# Mutating a nanobody against Anaerococcus Prp

The target is the ribosomal processing cysteine protease Prp from Anaerococcus.

Target sequence: MIDVTLLIKKEKRLGFAIKGHANFDQHGYDIVCAAVSILSYTAVNTLDYYEIDFDFFDDENEMKVSLKNSNEKSEIILNNFEIGIKTLLTNYNEYVNLNYREV

Starting nanobody, numbered sequentially along the chain: QVQLVESGGGLVQAGGSLRLSCAASGFTGRIRSMYWYRQAPGKEREWVAAIDVRSGTIRYADSVKGRFTISRDNAKNTVYLQMNSLKPEDTAVYYCNVYALSRGRLLPAYWGQGTQVTVSA

Predicted structure:
Amino acid sequence: MIDVTLLIKKEKRLGFAIKGHANFDQHGYDIVCAAVSILSYTAVNTLDYYEIDFDFFDDENEMKVSLKNSNEKSEIILNNFEIGIKTLLTNYNEYVNLNYREV
Amino acid sequence: QVQLVESGGGLVQAGGSLRLSCAASGFTGRIRSMYWYRQAPGKEREWVAAIDVRSGTIRYADSVKGRFTISRDNAKNTVYLQMNSLKPEDTAVYYCNVYALSRGRLLPAYWGQGTQVTVSA
Repeated sequence: MIDVTLLIKKEKRLGFAIKGHANFDQHGYDIVCAAVSILSYTAVNTLDYYEIDFDFFDDENEMKVSLKNSNEKSEIILNNFEIGIKTLLTNYNEYVNLNYREV
Repeated sequence: QVQLVESGGGLVQAGGSLRLSCAASGFTGRIRSMYWYRQAPGKEREWVAAIDVRSGTIRYADSVKGRFTISRDNAKNTVYLQMNSLKPEDTAVYYCNVYALSRGRLLPAYWGQGTQVTVSA
């Protein structure tokens, strides 16, 4: 199970965190891992491309992206990430979970 | 092409200090964050410290807080780990790692050869 958490403050998206076991015993888990990875790295690279300030941390157990402030571009980028995860949930909800956390 | 070179390890008595360094070269993308990990014999590699080179945010594993300090040289792609109040349980091979951003592609994690730290009782 891959746990995806959106970080929310006053209805604004301030980042996300991804935790998952490297447990590849389950059929189809590799596909979901690849999909979540491309969605998350695309979000990080797009935030960087538009020179948005964020903290990035990946210790092999958790990948976390945190913004101190939101703006129009960061909201679009993080909303796109959220939509991507929800799209994945449509067909793979047994392998990925989406949660929200007030920060 | 990409190289990570750790140095500064050695044998030290408990309570002593060591300063590790990691020089990064050959990157085609911008380095975004730099990390120290360690692996003791028979154990899984564990994260020790991290620095986000753009934001300046620093994090430590609980086991080393207050004893270790990560820093970097902005003019060089070099990260340091100052290790104070060393304990025998700090004995491990220490590795640095980086996350580098590149336009339109994912970059793999980069690993050096590591540097041995041995802390005698």

All structures and binding effects here are predictions rather than measurements, and they may be mistaken.

## Round 1: R32->S/Y99->H/L101->F

The binder's R32, in CDR1, lies against target F54 and F56 and hydrogen-bonds to the F54 backbone. In CDR3, Y99 contacts target Y41 and F56, while L101 rests on target D48. The triple mutant ranks far higher and becomes the parent sequence.

S32 only grazes the target, H99 meets target F56 and D58, and F101 spreads across target V44, D48, F54 and F56. New hydrogen bonds join binder S33 to the target F56 backbone, and the binder G104 backbone to target D48. Binder D52 and T57 lose hydrogen bonds, and R54 loses its salt bridge to target D48. The larger ring at 101 plausibly covers a hydrophobic patch better, but no mutation can be credited alone.

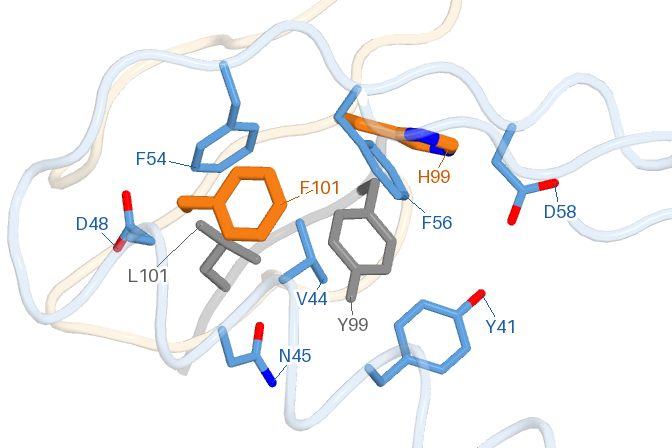
L101->F and Y99->H near target Y41, V44, N45, D48, F54, F56 and D58, with old side chains gray, new ones orange and target residues blue. Only one of the repeated predictions is pictured each time, with dashes for its possible hydrogen bonds; the description keeps to bonds found in a majority of the models.

## Round 2: S33->T

In CDR1, S33 hydrogen-bonds to the backbone of target F56. With threonine here, predicted affinity increases, and the mutation is kept.

The bond survives, and binder T57 regains its hydrogen bond to target D55. Threonine's branched side chain favors an extended backbone, which may steady this contact with the target's strand.

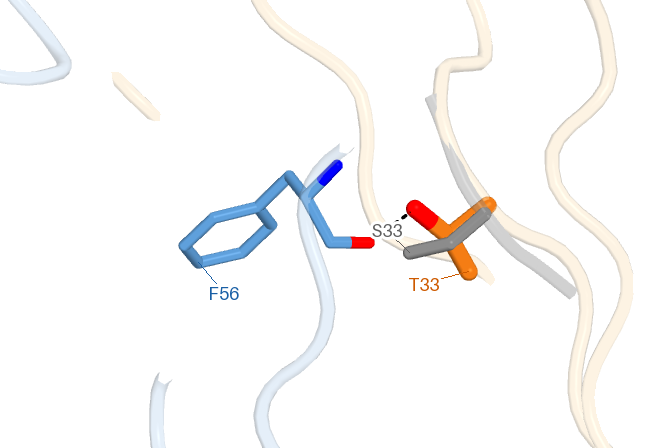
S33->T beside target F56.

## Round 3: R105->G

R105, in CDR3, only brushes target N45 and D48. Glycine is predicted to weaken binding greatly, so arginine stays.

G105 brushes the same residues, so the contacts do not explain the drop. Possibly the loop becomes too flexible, or misses a positive charge near an acidic surface.

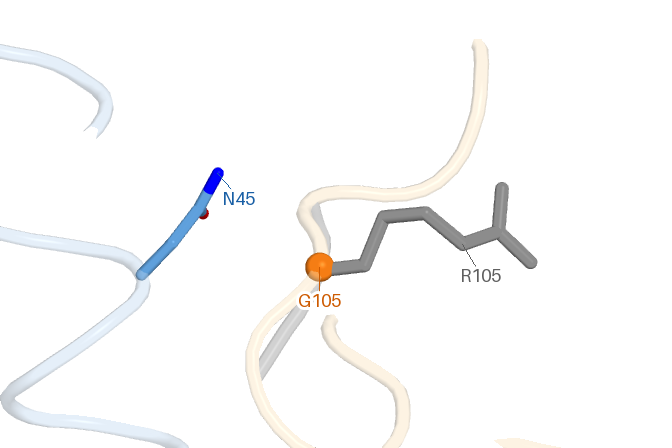
R105->G near target N45.

## Round 4: D52->Y/R105->G

In the parent sequence, CDR2's D52 hydrogen-bonds to the target F56 backbone but presses against the like-charged target D55. R105 has only its light contacts. The pair ranks far lower and is discarded.

Y52 lies along target D55, F56 and F57, while G105 just reaches target N45. Since R105->G is very costly alone, this round says little about tyrosine.

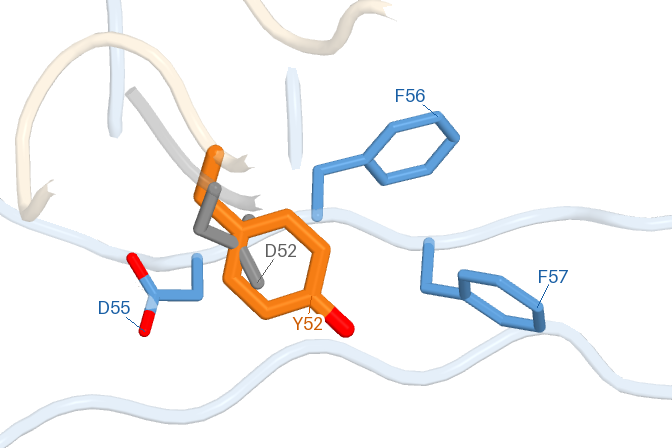
D52->Y with target D55, F56 and F57.

## Round 5: S32->W/G104->S

S32 sits at the fringe of target F56, and CDR3's G104 bonds through its backbone to target D48. Predicted affinity decreases sharply, leaving the parent sequence unchanged.

The variant has no reliable modelled placement on the target. Both mutations add bulk and could cause crowding, but their effects cannot be separated here.

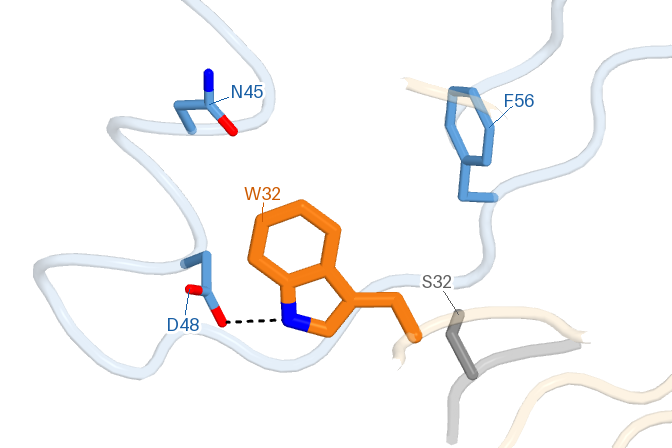
S32->W with target N45, D48 and F56.

## Round 6: D52->F/A109->S

D52 still sits against target D55 and bonds to the target F56 backbone, whereas A109, in CDR3, makes no lasting contact. This combination ranks higher, and both mutations join the parent sequence.

F52 lies across target D55, F56 and F57, S109 remains out of contact, and binder T57 loses its hydrogen bond. Replacing a repelled charge with a ring beside two target phenylalanines is the likelier source of the gain, although it is not tested alone.

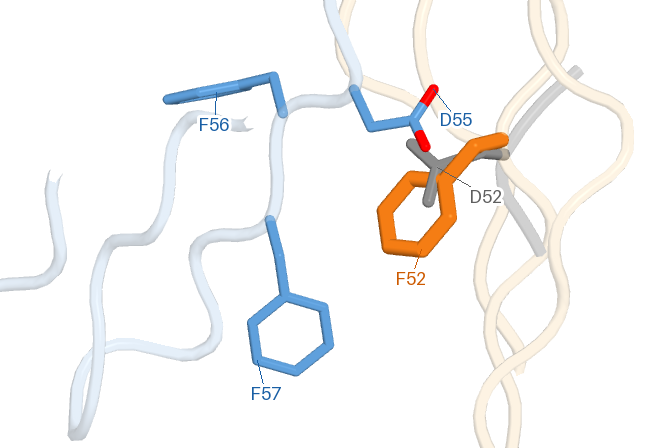
D52->F with target D55, F56 and F57.

## Round 7: G104->S

The backbone of G104 hydrogen-bonds to target D48. Serine alone is predicted to weaken binding substantially and is not kept.

That bond disappears, and binder L106 loses contact with target Y41. Glycine can adopt backbone angles that strain other residues, so the loop may need it to hold its shape. This could also account for round 5.

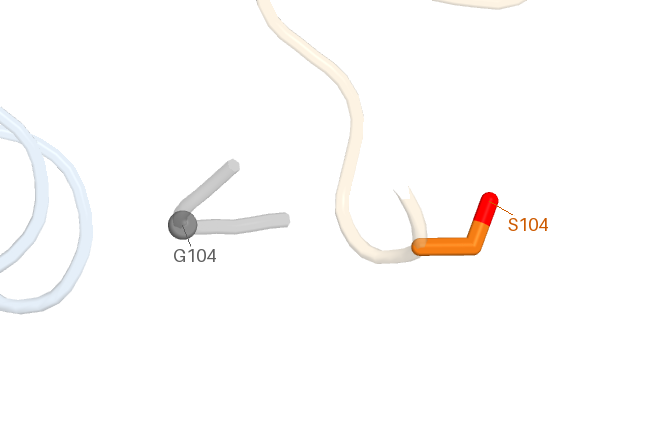
G104->S, with the old binder laid onto the new pose and no target residue close enough to draw.

## Round 8: S32->D/F101->Y/L106->I

S32 skims target F54 and F56, and F101 covers target V44, D48, F54 and F56. L106, also in CDR3, rests on target Y41 and F56, with a backbone hydrogen bond to target N45. The variant ranks far lower and is set aside.

No dependable pose emerges. An acid near target D48, a hydroxyl in a hydrophobic patch or altered branching at 106 could each contribute.

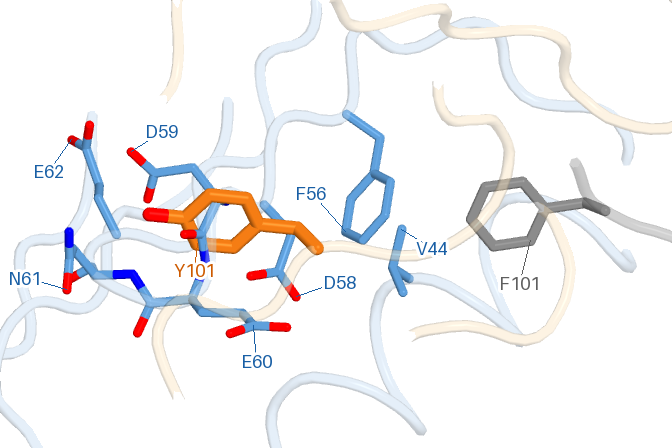
F101->Y with target V44, F56, D58, D59, E60, N61 and E62, the variant laid onto the earlier design's pose.

## Round 9: S32->K/Y35->S/G104->R

CDR1's Y35 leans on target F57 and hydrogen-bonds to the target D58 backbone. S32 has its glancing contacts, and G104 its bond to target D48. Predicted affinity decreases steeply, and none of the three is retained.

K32 reaches target F54, but S35 and R104 make no steady contact. Binder Y37 takes over the bond to target D58, while binder F52, R59 and H99 each lose an interaction. Losing either the tyrosine ring or the glycine might destabilize the interface.

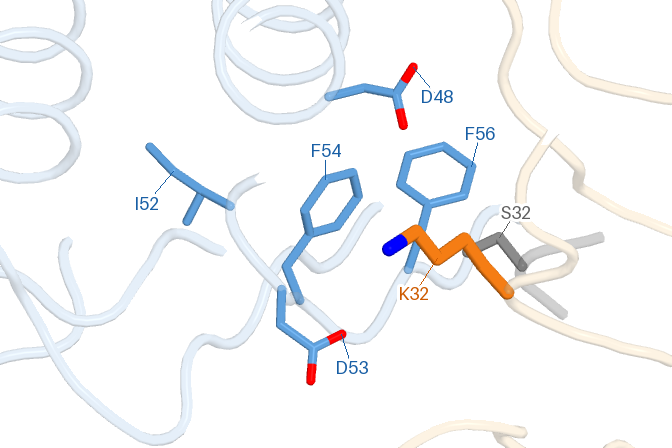
S32->K with target D48, I52, D53, F54 and F56.

## Round 10: R54->E/S55->R/R59->P

All three positions are in CDR2. R54 forms a salt bridge with target D53, S55 hydrogen-bonds to target D55, and R59 lies on target F57 while pairing with target E62. The mutant ranks lower, so the parent sequence stands.

E54 now puts a negative charge against target D53, and P59 loses contact. R55 touches target K68 and forms a salt bridge with target D55, perhaps offsetting part of the damage.

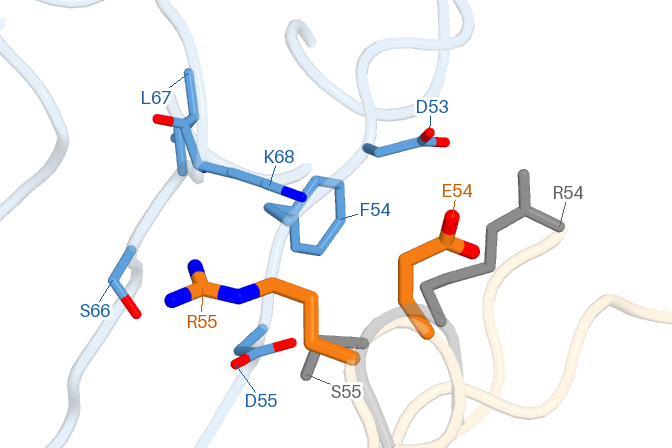
S55->R and R54->E with target D53, F54, D55, S66, L67 and K68.

## Round 11: R59->S

Here only R59 changes, the binder residue contacting target F57 and E62. Predicted affinity is about the same, and arginine remains.

S59 keeps neither contact, so they seem to contribute little. An exposed salt bridge often barely repays the cost of displacing water. Losing these contacts is thus unlikely to explain round 10.

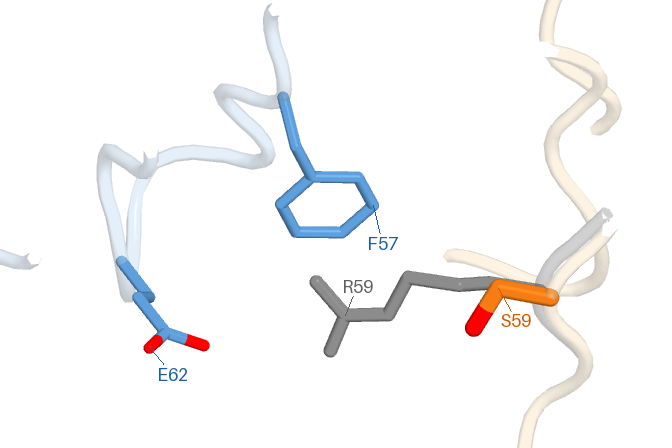
R59->S with target F57 and E62.

## Round 12: S32->D

S32 makes only faint contact with target F54 and F56. Aspartate ranks far lower and is dropped.

D32 instead sits at the edge of target D48, suggesting charge repulsion. This mutation could be enough to explain round 8, so the effects of Y101 and I106 remain unknown.

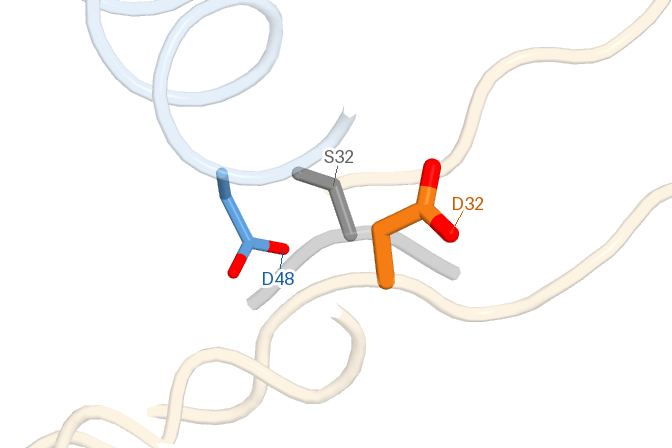
S32->D near target D48, with the old binder laid onto the new pose.

## Round 13: F52->Y/R105->F

F52 spans target D55, F56 and F57, and R105 lightly touches target N45 and D48. Together the mutations are predicted to weaken binding, and neither is carried forward.

Both new residues keep the same neighbors, so the contacts offer no explanation. As in round 3, losing the positive charge at 105 may matter, though the added hydroxyl at 52 could also contribute.

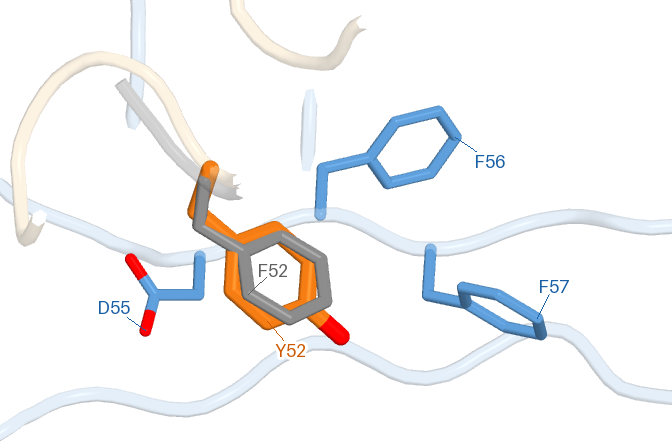
F52->Y with target D55, F56 and F57.

## Round 14: S102->R

S102, in CDR3, just reaches target D48. The arginine variant ranks about level with the parent sequence, which is retained.

R102 also only grazes target D48 and forms no salt bridge. Simply adding positive charge nearby appears insufficient.

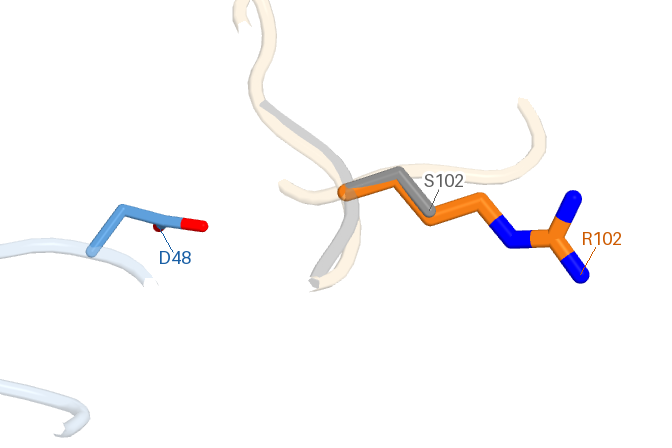
S102->R near target D48.

## Round 15: R54->K

R54 is the binder's salt-bridge partner for target D53. With lysine, predicted affinity decreases markedly, and the mutation is rejected.

K54 keeps the charge but loses the bridge, resting against target E51 instead. Arginine's longer reach and forked tip may suit the geometry better. Round 10 loses this bridge at less cost, possibly because R55 supplies another.

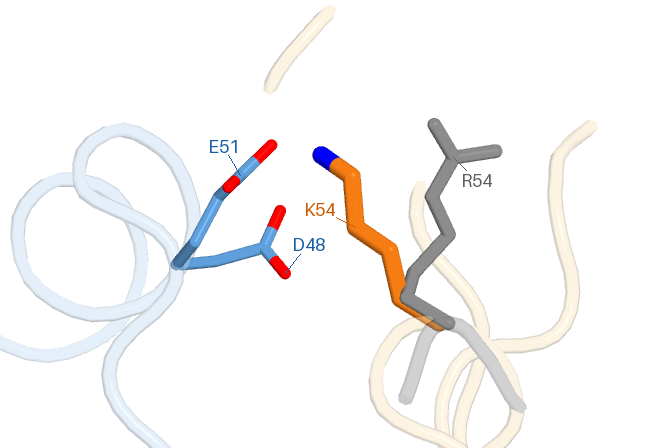
R54->K with target D48 and E51, the old binder laid onto the new pose.

## Round 16: G104->R

G104 links CDR3 to target D48 through its backbone. Arginine here ranks far lower, and glycine stays.

The model cannot place this variant with confidence. A small polar residue and a long basic one both fare poorly, supporting a need for glycine's backbone freedom. This mutation alone could explain round 9.

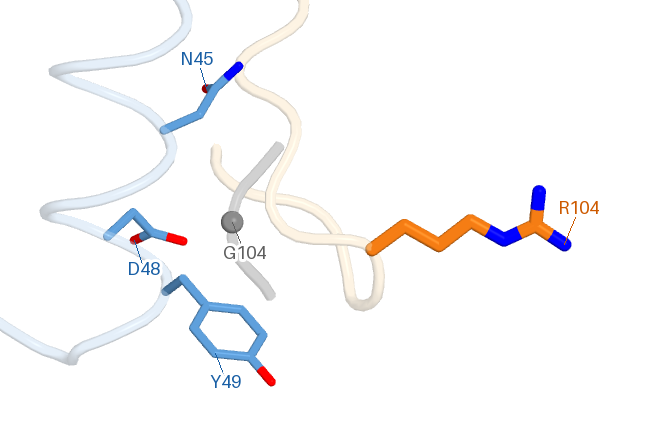
G104->R with target N45, D48 and Y49, the variant laid onto the earlier design's pose.

## The resulting design

The best design comes from round 6 and carries R32->S/S33->T/D52->F/Y99->H/L101->F/A109->S. It ranks far higher than the starting nanobody, and its interface is predicted with confidence.

Final sequence: QVQLVESGGGLVQAGGSLRLSCAASGFTGRISTMYWYRQAPGKEREWVAAIFVRSGTIRYADSVKGRFTISRDNAKNTVYLQMNSLKPEDTAVYYCNVHAFSRGRLLPSYWGQGTQVTVSA

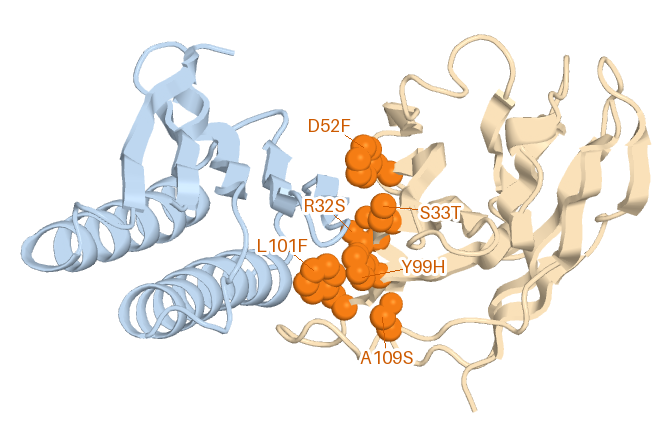
The whole final complex, with the target pale blue, the binder pale orange and side chains that differ from the start as orange spheres.

## What this target wants from a binder

The predictions favor aromatic and hydrophobic coverage of target F54, F56 and F57 and the neighboring helix residues Y41 and V44. Binder F101, H99 and L106 gather around target F56, while Y35, W47, A50 and F52 surround target F57. These roles rest on modelled contacts and combined mutations.

Single mutations give firmer support for threonine at binder position 33, bonding to the target's strand, and glycine at 104, whose backbone meets target D48. They also favor arginine at 54, facing target D53, and at 105, despite its sparse contacts. Binder R30 and S55 supply further polar partners for target D48 and D55, while positions 59 and 102 tolerate the substitutions tried alone.

The predictions argue against acidic binder residues near the target's aspartates, most clearly at 32 and probably at 52 and 54. They also disfavor replacing G104, putting glycine at 105, or treating lysine as interchangeable with arginine at 54.